Nanobody swaps against a Bacillales DUF1811 domain-containing protein

The binder covers a helical face of the DUF1811 domain-containing protein, where hydrophobic side chains lie among charged and polar ones, and reaches onto a neighboring strand and loop. All structures and effects on binding here are a prediction model's plausible estimates, and none has been measured.

Target sequence: MRYSDMNEIELVKETERLRREAKRKVNEGKFHEVNVLEQKYYFAKSYLMNPEDIEPGTVYHVHGEAGIFKVNFVRGVMAWGYVNNQHPEVAFPIGRLYRPDWSDKGDCNE

Starting nanobody (VHH): QVQLQESGGGLVQAGGSLRLSCAASGSTSSLYAMGWYRQAPGKQREFVAISTELVTKDAGSVKGRFTISRDNAKNTVYLQMNSLEPEDTAVYYCNVLIGRDEYWGQGTQVTVSA

Predicted structure:
């Protein structure tokens, strides 16, 4: 079943399944098998989010990436933009984005 | 190419604490796991702790005394080592997993005196 076809209850169950499986692989020492499970987790999580909560022009951090990601636009569950203002333009599922903790950006709540 | 910068090792008395740090730089796209191993003189390198995006795990030998944590924005992993014992004396190595590749730091010496 594609994530786009799942309702909220199904998506929550899938994210929990992926988290449990990732934990199992870590406990078994199969660390190289964890990456795909965690990518699926963030992709499924993206469908639980409102794409409108991601603001074009805003800077985010990305789980698993160094640097900062400035969003140009969102299409579906994918945010497109530039990492560290460098080409090429790339896309990430919105579930991988999170706001910086830095107060110098002035972005406590908006 | 990936570079790992380890710090925080040293000499400490039994019962003391140390915090190890390891920062990953360079081609770190798709970094998904960072962890710590150690090797004592005359012993095999052993697993200490690992942090992925969603999961942490510690070895049983350090249970309750060591805490792994991670700052994804800085691609830095930490190992807080409390209640240190002489048996914890070893070279501690940072290990990161990026895509299908594995990278190791140069190691930092931790020495716990009685």
């Amino acid at each position: 079943m594609r994530y786009s076809d799942m309702n909220e209850i199904e998506l929550v169950k899938e994210t929990e399944r992926l988290r449990r499986e990732a934990k199992r692989k870590v406990n078994e020492g199969k660390f190289h098998e964890v990456n795909v499970l965690e990518q699926k987790y963030y992709f499924a999580k993206s469908y639980l989010m409102n794409p409108e909560d991601i603001e074009p022009g805003t800077v985010y951090h990305v789980h698993g990436e160094a640097g900062i990601f400035k969003v140009n636009f969102v299409r579906g569950v994918m945010a497109w933009g530039y990492v560290n203002n460098q080409h090429p333009e790339v896309a990430f599922p919105i579930g991988r984005l999170y706001r910086p903790d830095w107060s110098d950006k002035g972005d406590c709540n908006e | 190419q990936v570079q790992l910068q380890e710090s925080g090792g040293g000499l400490v008395q039994a019962g003391g604490s140390l915090r190890l740090s390891c920062a990953a730089s360079g081609s770190t796209s798709s970094l998904y796991a960072m962890g710590w191993y150690r090797q004592a003189p005359g012993k095999q390198r052993e697993f200490v702790a690992i942090s992925t995006e969603l999961v942490t795990k510690d070895a049983g030998s350090v249970k309750g005394r060591f805490t792994i944590s991670r700052d994804n924005a800085k691609n830095t992993v930490y190992l807080q080592m409390n209640s240190l014992e002489p048996e914890d004396t070893a070279v501690y190595y940072c290990n990161v997993l990026i895509g299908r590749d594995e990278y190791w730091g140069q190691g930092t010496q931790v020495t716990v005196s009685a």

Numbering runs sequentially along each chain, not by an antibody scheme. At the start, binder CDR2 lies across the helical face, from target A22 and V26 to E38 and Y41. CDR1 hydrogen bonds to the loop at target G64 and E65, while binder F47, I50 and L97 gather around target F31. Each trial modifies the current lead, initially this design.

Trial 1. S29T adds a methyl group to a CDR1 serine that hydrogen bonds to target E65. By the score, the variant is about level with the current lead, and the swap is not kept. T29 only grazes E65, and binder S30 loses its backbone bond to target G64. These loop bonds may contribute little in this setting.

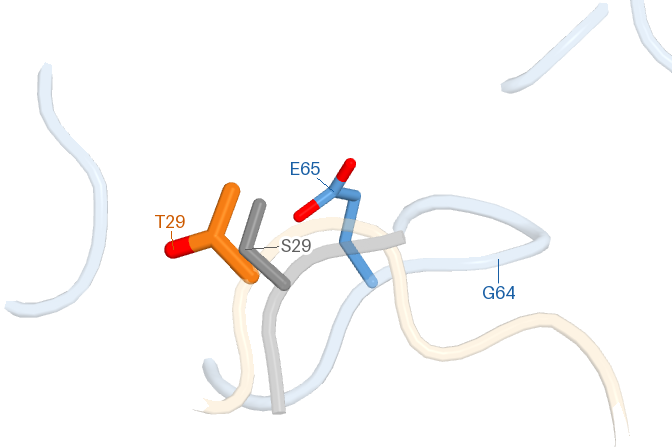
S29T beside target G64 and E65, with the old side chain in gray, the new one in orange and target residues in blue. These views use one predicted model apiece and draw its polar contacts as dashes; the discussion ignores those that don't recur across predictions.

Trial 2. V55R replaces a CDR2 valine that rests against target A22, K23 and V26. The swap is expected to reduce affinity sharply and is dropped. No reliable binding pose emerges, so there are no new contacts to read. A positive charge probably suits this small hydrophobic patch poorly, especially with target R19 and K23 at its edge.

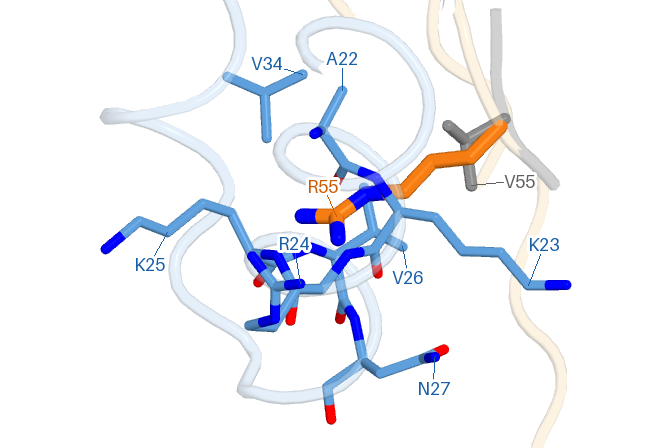
V55R laid onto the earlier design's pose, near target A22, K23 and V26.

Trial 3. S29L/L54S/R100Q alters all three CDRs. Binder S29 bonds to target E65, and binder R100 brushes target H32. Binder L54 lies against target R19, E38 and Y41, with a backbone bond to E38. The combination is far inferior by the score and is discarded. Its placement is uncertain. Losing the leucine's hydrophobic bulk is a plausible cause, though no swap is isolated.

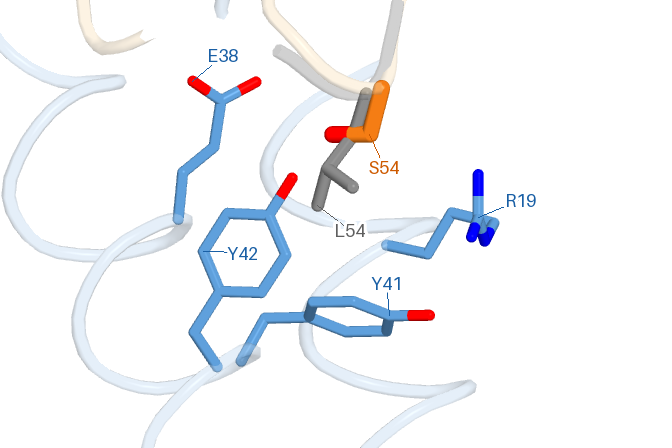
L54S laid onto the earlier design's pose, with target R19, E38, Y41 and Y42.

Trial 4. V55Y puts an aromatic ring where the valine meets target A22, K23 and V26. This is expected to enhance affinity, and the variant becomes the current lead. Y55 keeps those partners, extends along target R19 and hydrogen bonds to its backbone. Binder K57 gains contact with target F31 and a bond to the N27 backbone, and binder A73 pairs its backbone with target G67. Binder S30 and L31 lose their bonds to target G64, as does binder E53 to target H63. Tyrosine likely helps by covering more of the helix without arginine's charge.

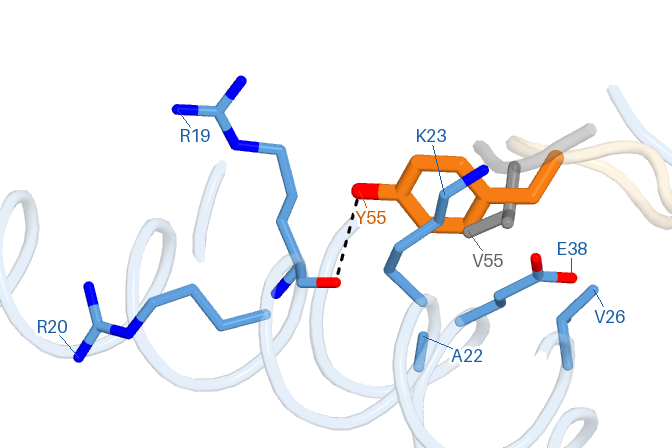
V55Y among target R19, A22, K23 and V26.

Trial 5. Y32D exchanges a CDR1 ring that now leans on target N35 for a short acid. Predicted affinity falls steeply, so the current lead stands. The variant cannot be placed with confidence. Lost packing may matter, as may the cost of stripping water from a carboxylate at the interface.

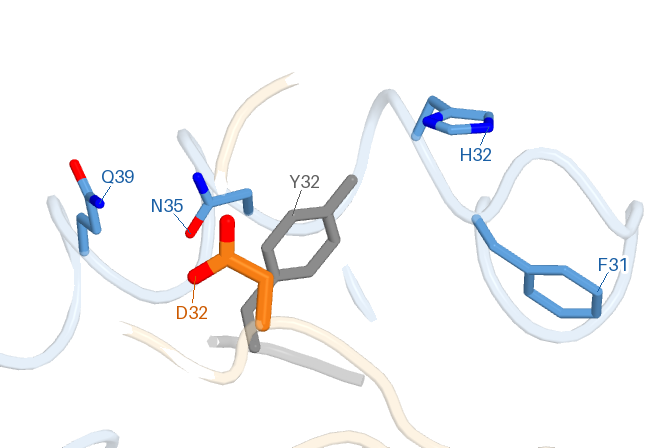
Y32D laid onto the earlier design's pose, near target F31, H32 and N35.

Trial 6. I50W enlarges a CDR2 side chain that sits against target F31. By the score this is much inferior, and isoleucine stays. The prediction settles on no dependable pose. With binder F47, K57 and L97 also around F31, there is probably too little room for an indole.

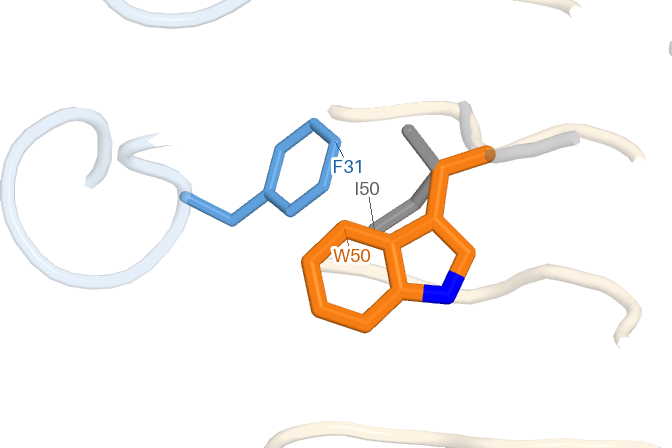
I50W next to target F31.

Trial 7. S30A/Y32Q/Y55T trims a serine that skims target G64 and E65, and replaces the tyrosines lying on target N35 and on the patch from R19 to V26. A large reduction in affinity is expected, and nothing carries forward. The binding geometry is unresolved. Threonine presumably cannot reach the R19 backbone as tyrosine does, but the CDR1 swaps may share the blame.

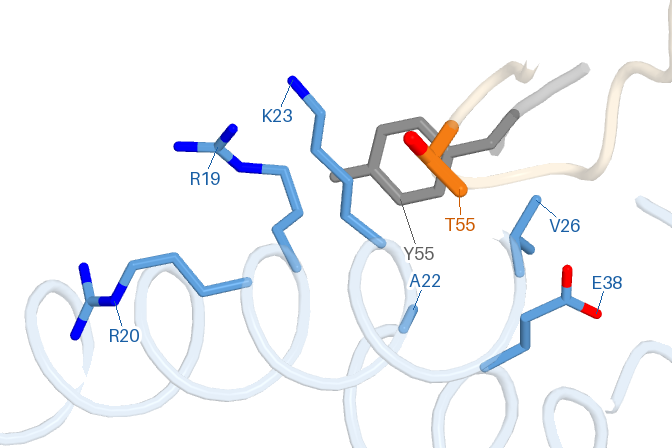
Y55T with target R19, A22, K23 and V26.

Trial 8. L54Y/Y55F enlarges the leucine on target E38 and Y41 and removes the hydroxyl from the tyrosine that bonds to the target R19 backbone. The pair proves far inferior by the score and is set aside. No trustworthy pose is found. Crowding at binder position 54, the missing hydroxyl at 55, or both could account for this.

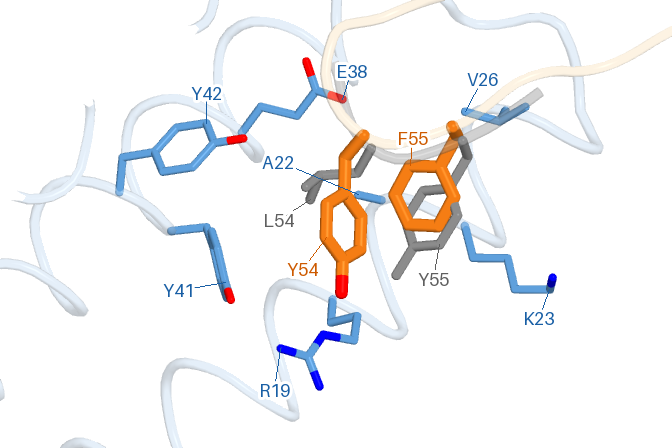
L54Y and Y55F, shown with target R19, V26, E38 and Y41.

Trial 9. S30T/Y32N/E53L changes the serine near target G64 and E65, the tyrosine on target N35, and a CDR2 glutamate. That glutamate lies against target E38, Y42 and H63, and hydrogen bonds to the G64 backbone and, through its own backbone, to E38. The result is superior by the score, and all three swaps enter the current lead. T30 contacts G64 and bonds to target E65 and R96, while N32 adds a hydrogen bond to its contact with N35. L53 keeps the backbone bond and the packing on E38 and Y42. Binder L31 regains its bond to G64, and binder L54 reaches Y42. Removing an acid beside E38 may relieve repulsion, though the new polar bonds could matter as much. Position 32 evidently can do without a ring here, which points to charge as the trouble with Y32D.

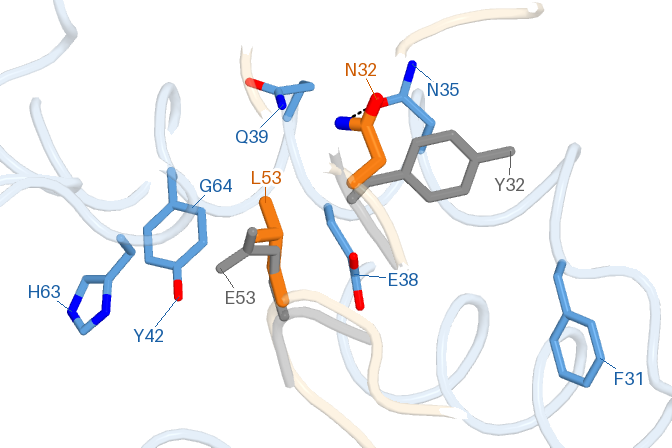
E53L and Y32N near target N35, E38, Y42 and H63.

Trial 10. T30S/N32D/L53P revisits the same positions, which engage target G64, E65 and R96, target N35, and target E38 and Y42, respectively. These swaps are expected to reduce affinity greatly and are not retained. The complex has no well-defined pose. Proline lacks the backbone NH that likely bonds to E38, and aspartate at 32 has already fared badly alone, so either may be responsible.

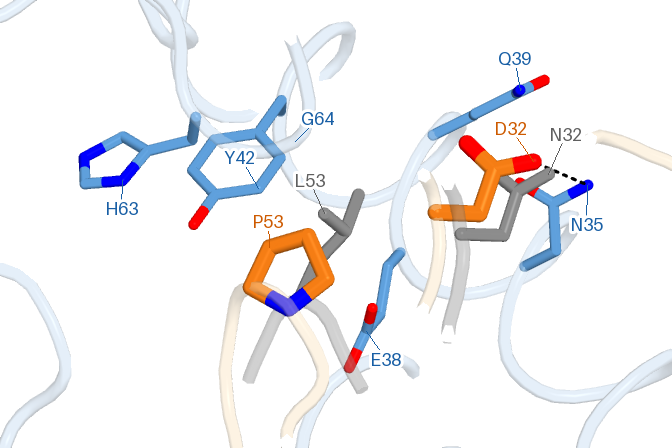
L53P and N32D beside target N35, E38 and Y42.

Trial 11. L31D puts an acid at a CDR1 position whose backbone pairs with target G64. The variant is markedly inferior by the score, so leucine remains. D31 touches and hydrogen bonds to target Q39 and forms a salt bridge with target R96, and binder L53 gains contact with G64. However, binder T30 loses its hold on G64 and R96, and binder N32 loses its bond to target N35. The new salt bridge apparently fails to repay the disrupted bonds and the cost of desolvating a charge.

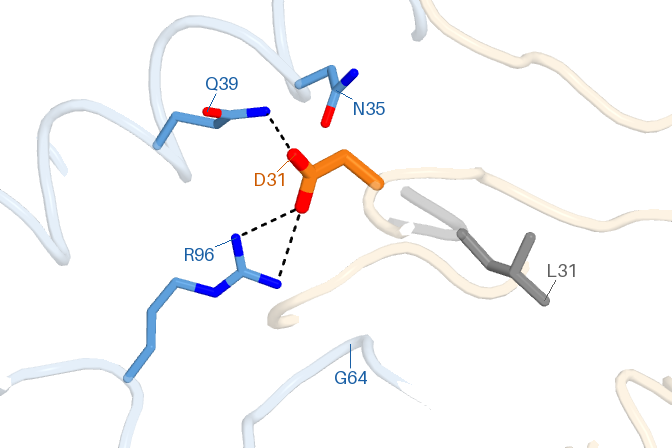
L31D with target N35, Q39, G64 and R96.

Trial 12. N32R/T52P replaces the asparagine bonded to target N35 and a CDR2 threonine that rests on target V34 and bonds to E38. Much weaker binding is predicted, leaving the current lead unchanged. No placement is convincing. Proline removes a hydroxyl and may distort CDR2, while arginine may be too long for the space beside N35.

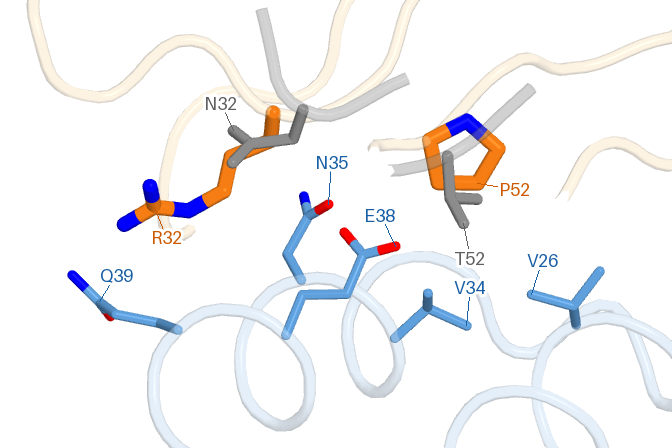
N32R and T52P near target V34, N35 and E38.

Trial 13. I50A/K57Q/G99Y changes the isoleucine on target F31, the CDR2 lysine spanning target V26, N27 and F31, and a CDR3 glycine at the fringe of target H32 and N35. The set is inferior by the score and is not adopted. The binder shifts: A50 still meets F31, Q57 only brushes target K23 and V26, and Y99 finds no steady partner. Binder A33 reaches F31 and binder Y37 reaches target V26 and G29, but binder T30 lets go of target G64 and E65. Shorter side chains at 50 and 57 may let the binder roll away from that loop.

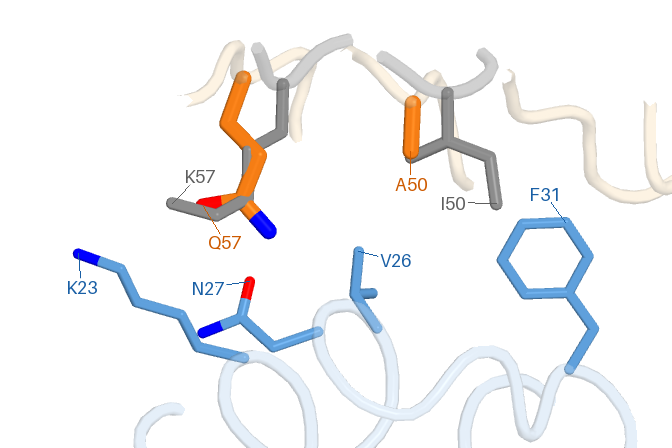
K57Q and I50A with target K23, V26, N27 and F31, the old binder laid onto the new pose.

Trial 14. S29Y/L54Y places tyrosines where a serine lightly touches target E65 and a leucine nestles against target E38, Y41 and Y42. Affinity is expected to drop substantially, and neither swap is kept. The pose is again in doubt. L54Y also appears in trial 8, which suggests that the site is too tight for a ring, although that swap is not made alone in either case.

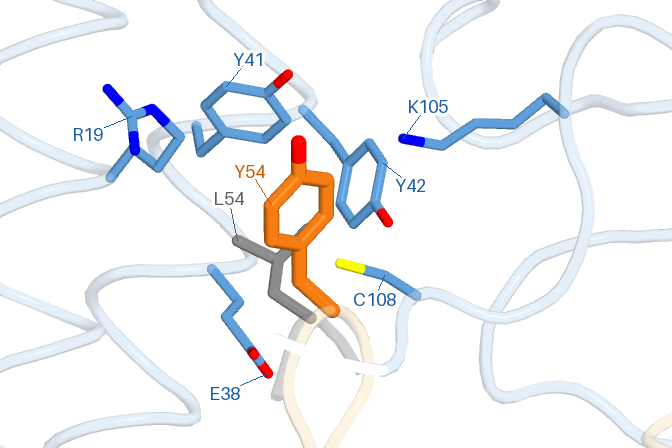
L54Y among target R19, E38, Y41 and Y42.

Trial 15. T30G/G99S removes the side chain that engages target G64, E65 and R96, and adds a small polar one where CDR3 skirts target H32 and N35. The pair is expected to enhance affinity and becomes the current lead. G30 retains the backbone bond to E65, while S99 makes only glancing contact with N35. Binder L31 loses its bond to G64, but binder S29 bonds to E65 again, and framework N72 bonds to the target V62 backbone and lies against H63. Glycine may let CDR1 and the framework settle more closely on the loop, but a contribution from G99S cannot be excluded.

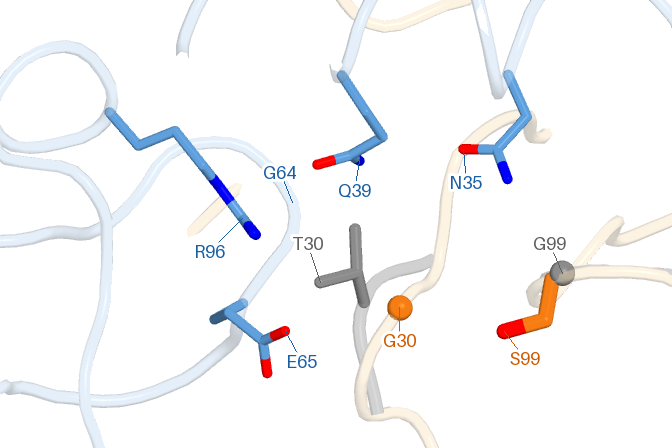
T30G and G99S, shown with target N35, G64, E65 and R96.

Trial 16. N32F/Y55W/K57F introduces new aromatic side chains at positions that hydrogen bond to target N35, the R19 backbone and the N27 backbone, respectively. By the score the variant is far inferior, and the current lead holds. The pose moves, with F32 against target F31 and N35, W55 against target R19, A22, V34, E38 and Y41, and F57 against target A22, K23 and V26. Binder F47 gains contact with V26, but binder S29 and G30 release target E65, and binder T52 leaves V34. The added hydrophobic contact seems a poor trade for the hydrogen bonds that position the binder.

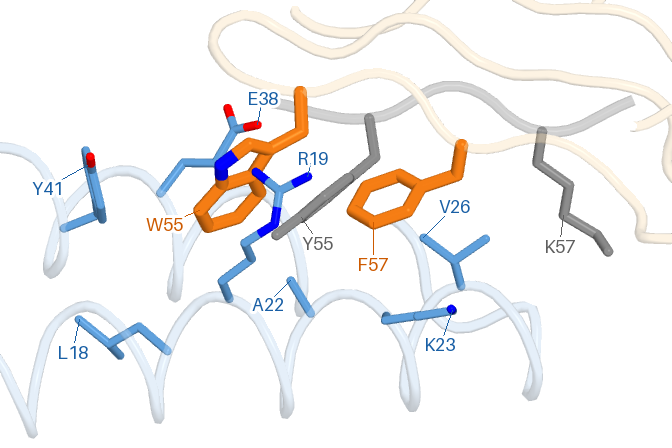
Y55W and K57F near target R19, A22, K23, V26 and Y41.

The best design overall comes from trial 15. It carries S30G/Y32N/E53L/V55Y/G99S relative to the start, is far superior to it by the score, and has a confidently predicted interface.

Final sequence: QVQLQESGGGLVQAGGSLRLSCAASGSTSGLNAMGWYRQAPGKQREFVAISTLLYTKDAGSVKGRFTISRDNAKNTVYLQMNSLEPEDTAVYYCNVLISRDEYWGQGTQVTVSA

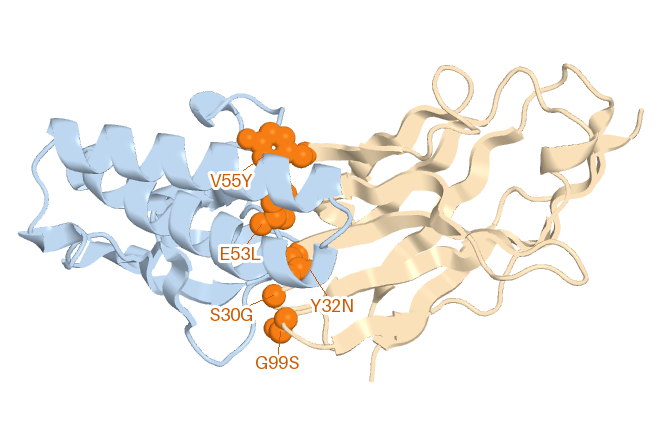
The whole final complex, with the target in pale blue, the binder in pale orange and side chains that differ from the start as orange spheres.

The predictions favor a binder anchored on the helical face through CDR2. Tyrosine at binder position 55, the only gain traced to a single swap, covers target R19, A22, K23 and V26 and bonds to the helix backbone. Leucines at 53 and 54 suit the surface around target E38, Y41 and Y42, while their backbones and binder T52 hydrogen bond to E38. Binder F47, I50, K57 and L97 enclose target F31, with K57 also bonding to the target N27 backbone.

In CDR1, the predictions favor small, neutral hydrogen-bonding residues: S29 and G30 toward target E65, and N32 toward target N35. Framework N72, A73 and N75 complete the hold on the target stretch from H61 to G67.

The clearest things to avoid are arginine at binder position 55, aspartate at 31 or 32, and tryptophan at 50, each strongly disfavored alone. Proline at 52 or 53, serine or tyrosine at 54, and replacement of K57 also look unfavorable, though that evidence comes only from combined swaps.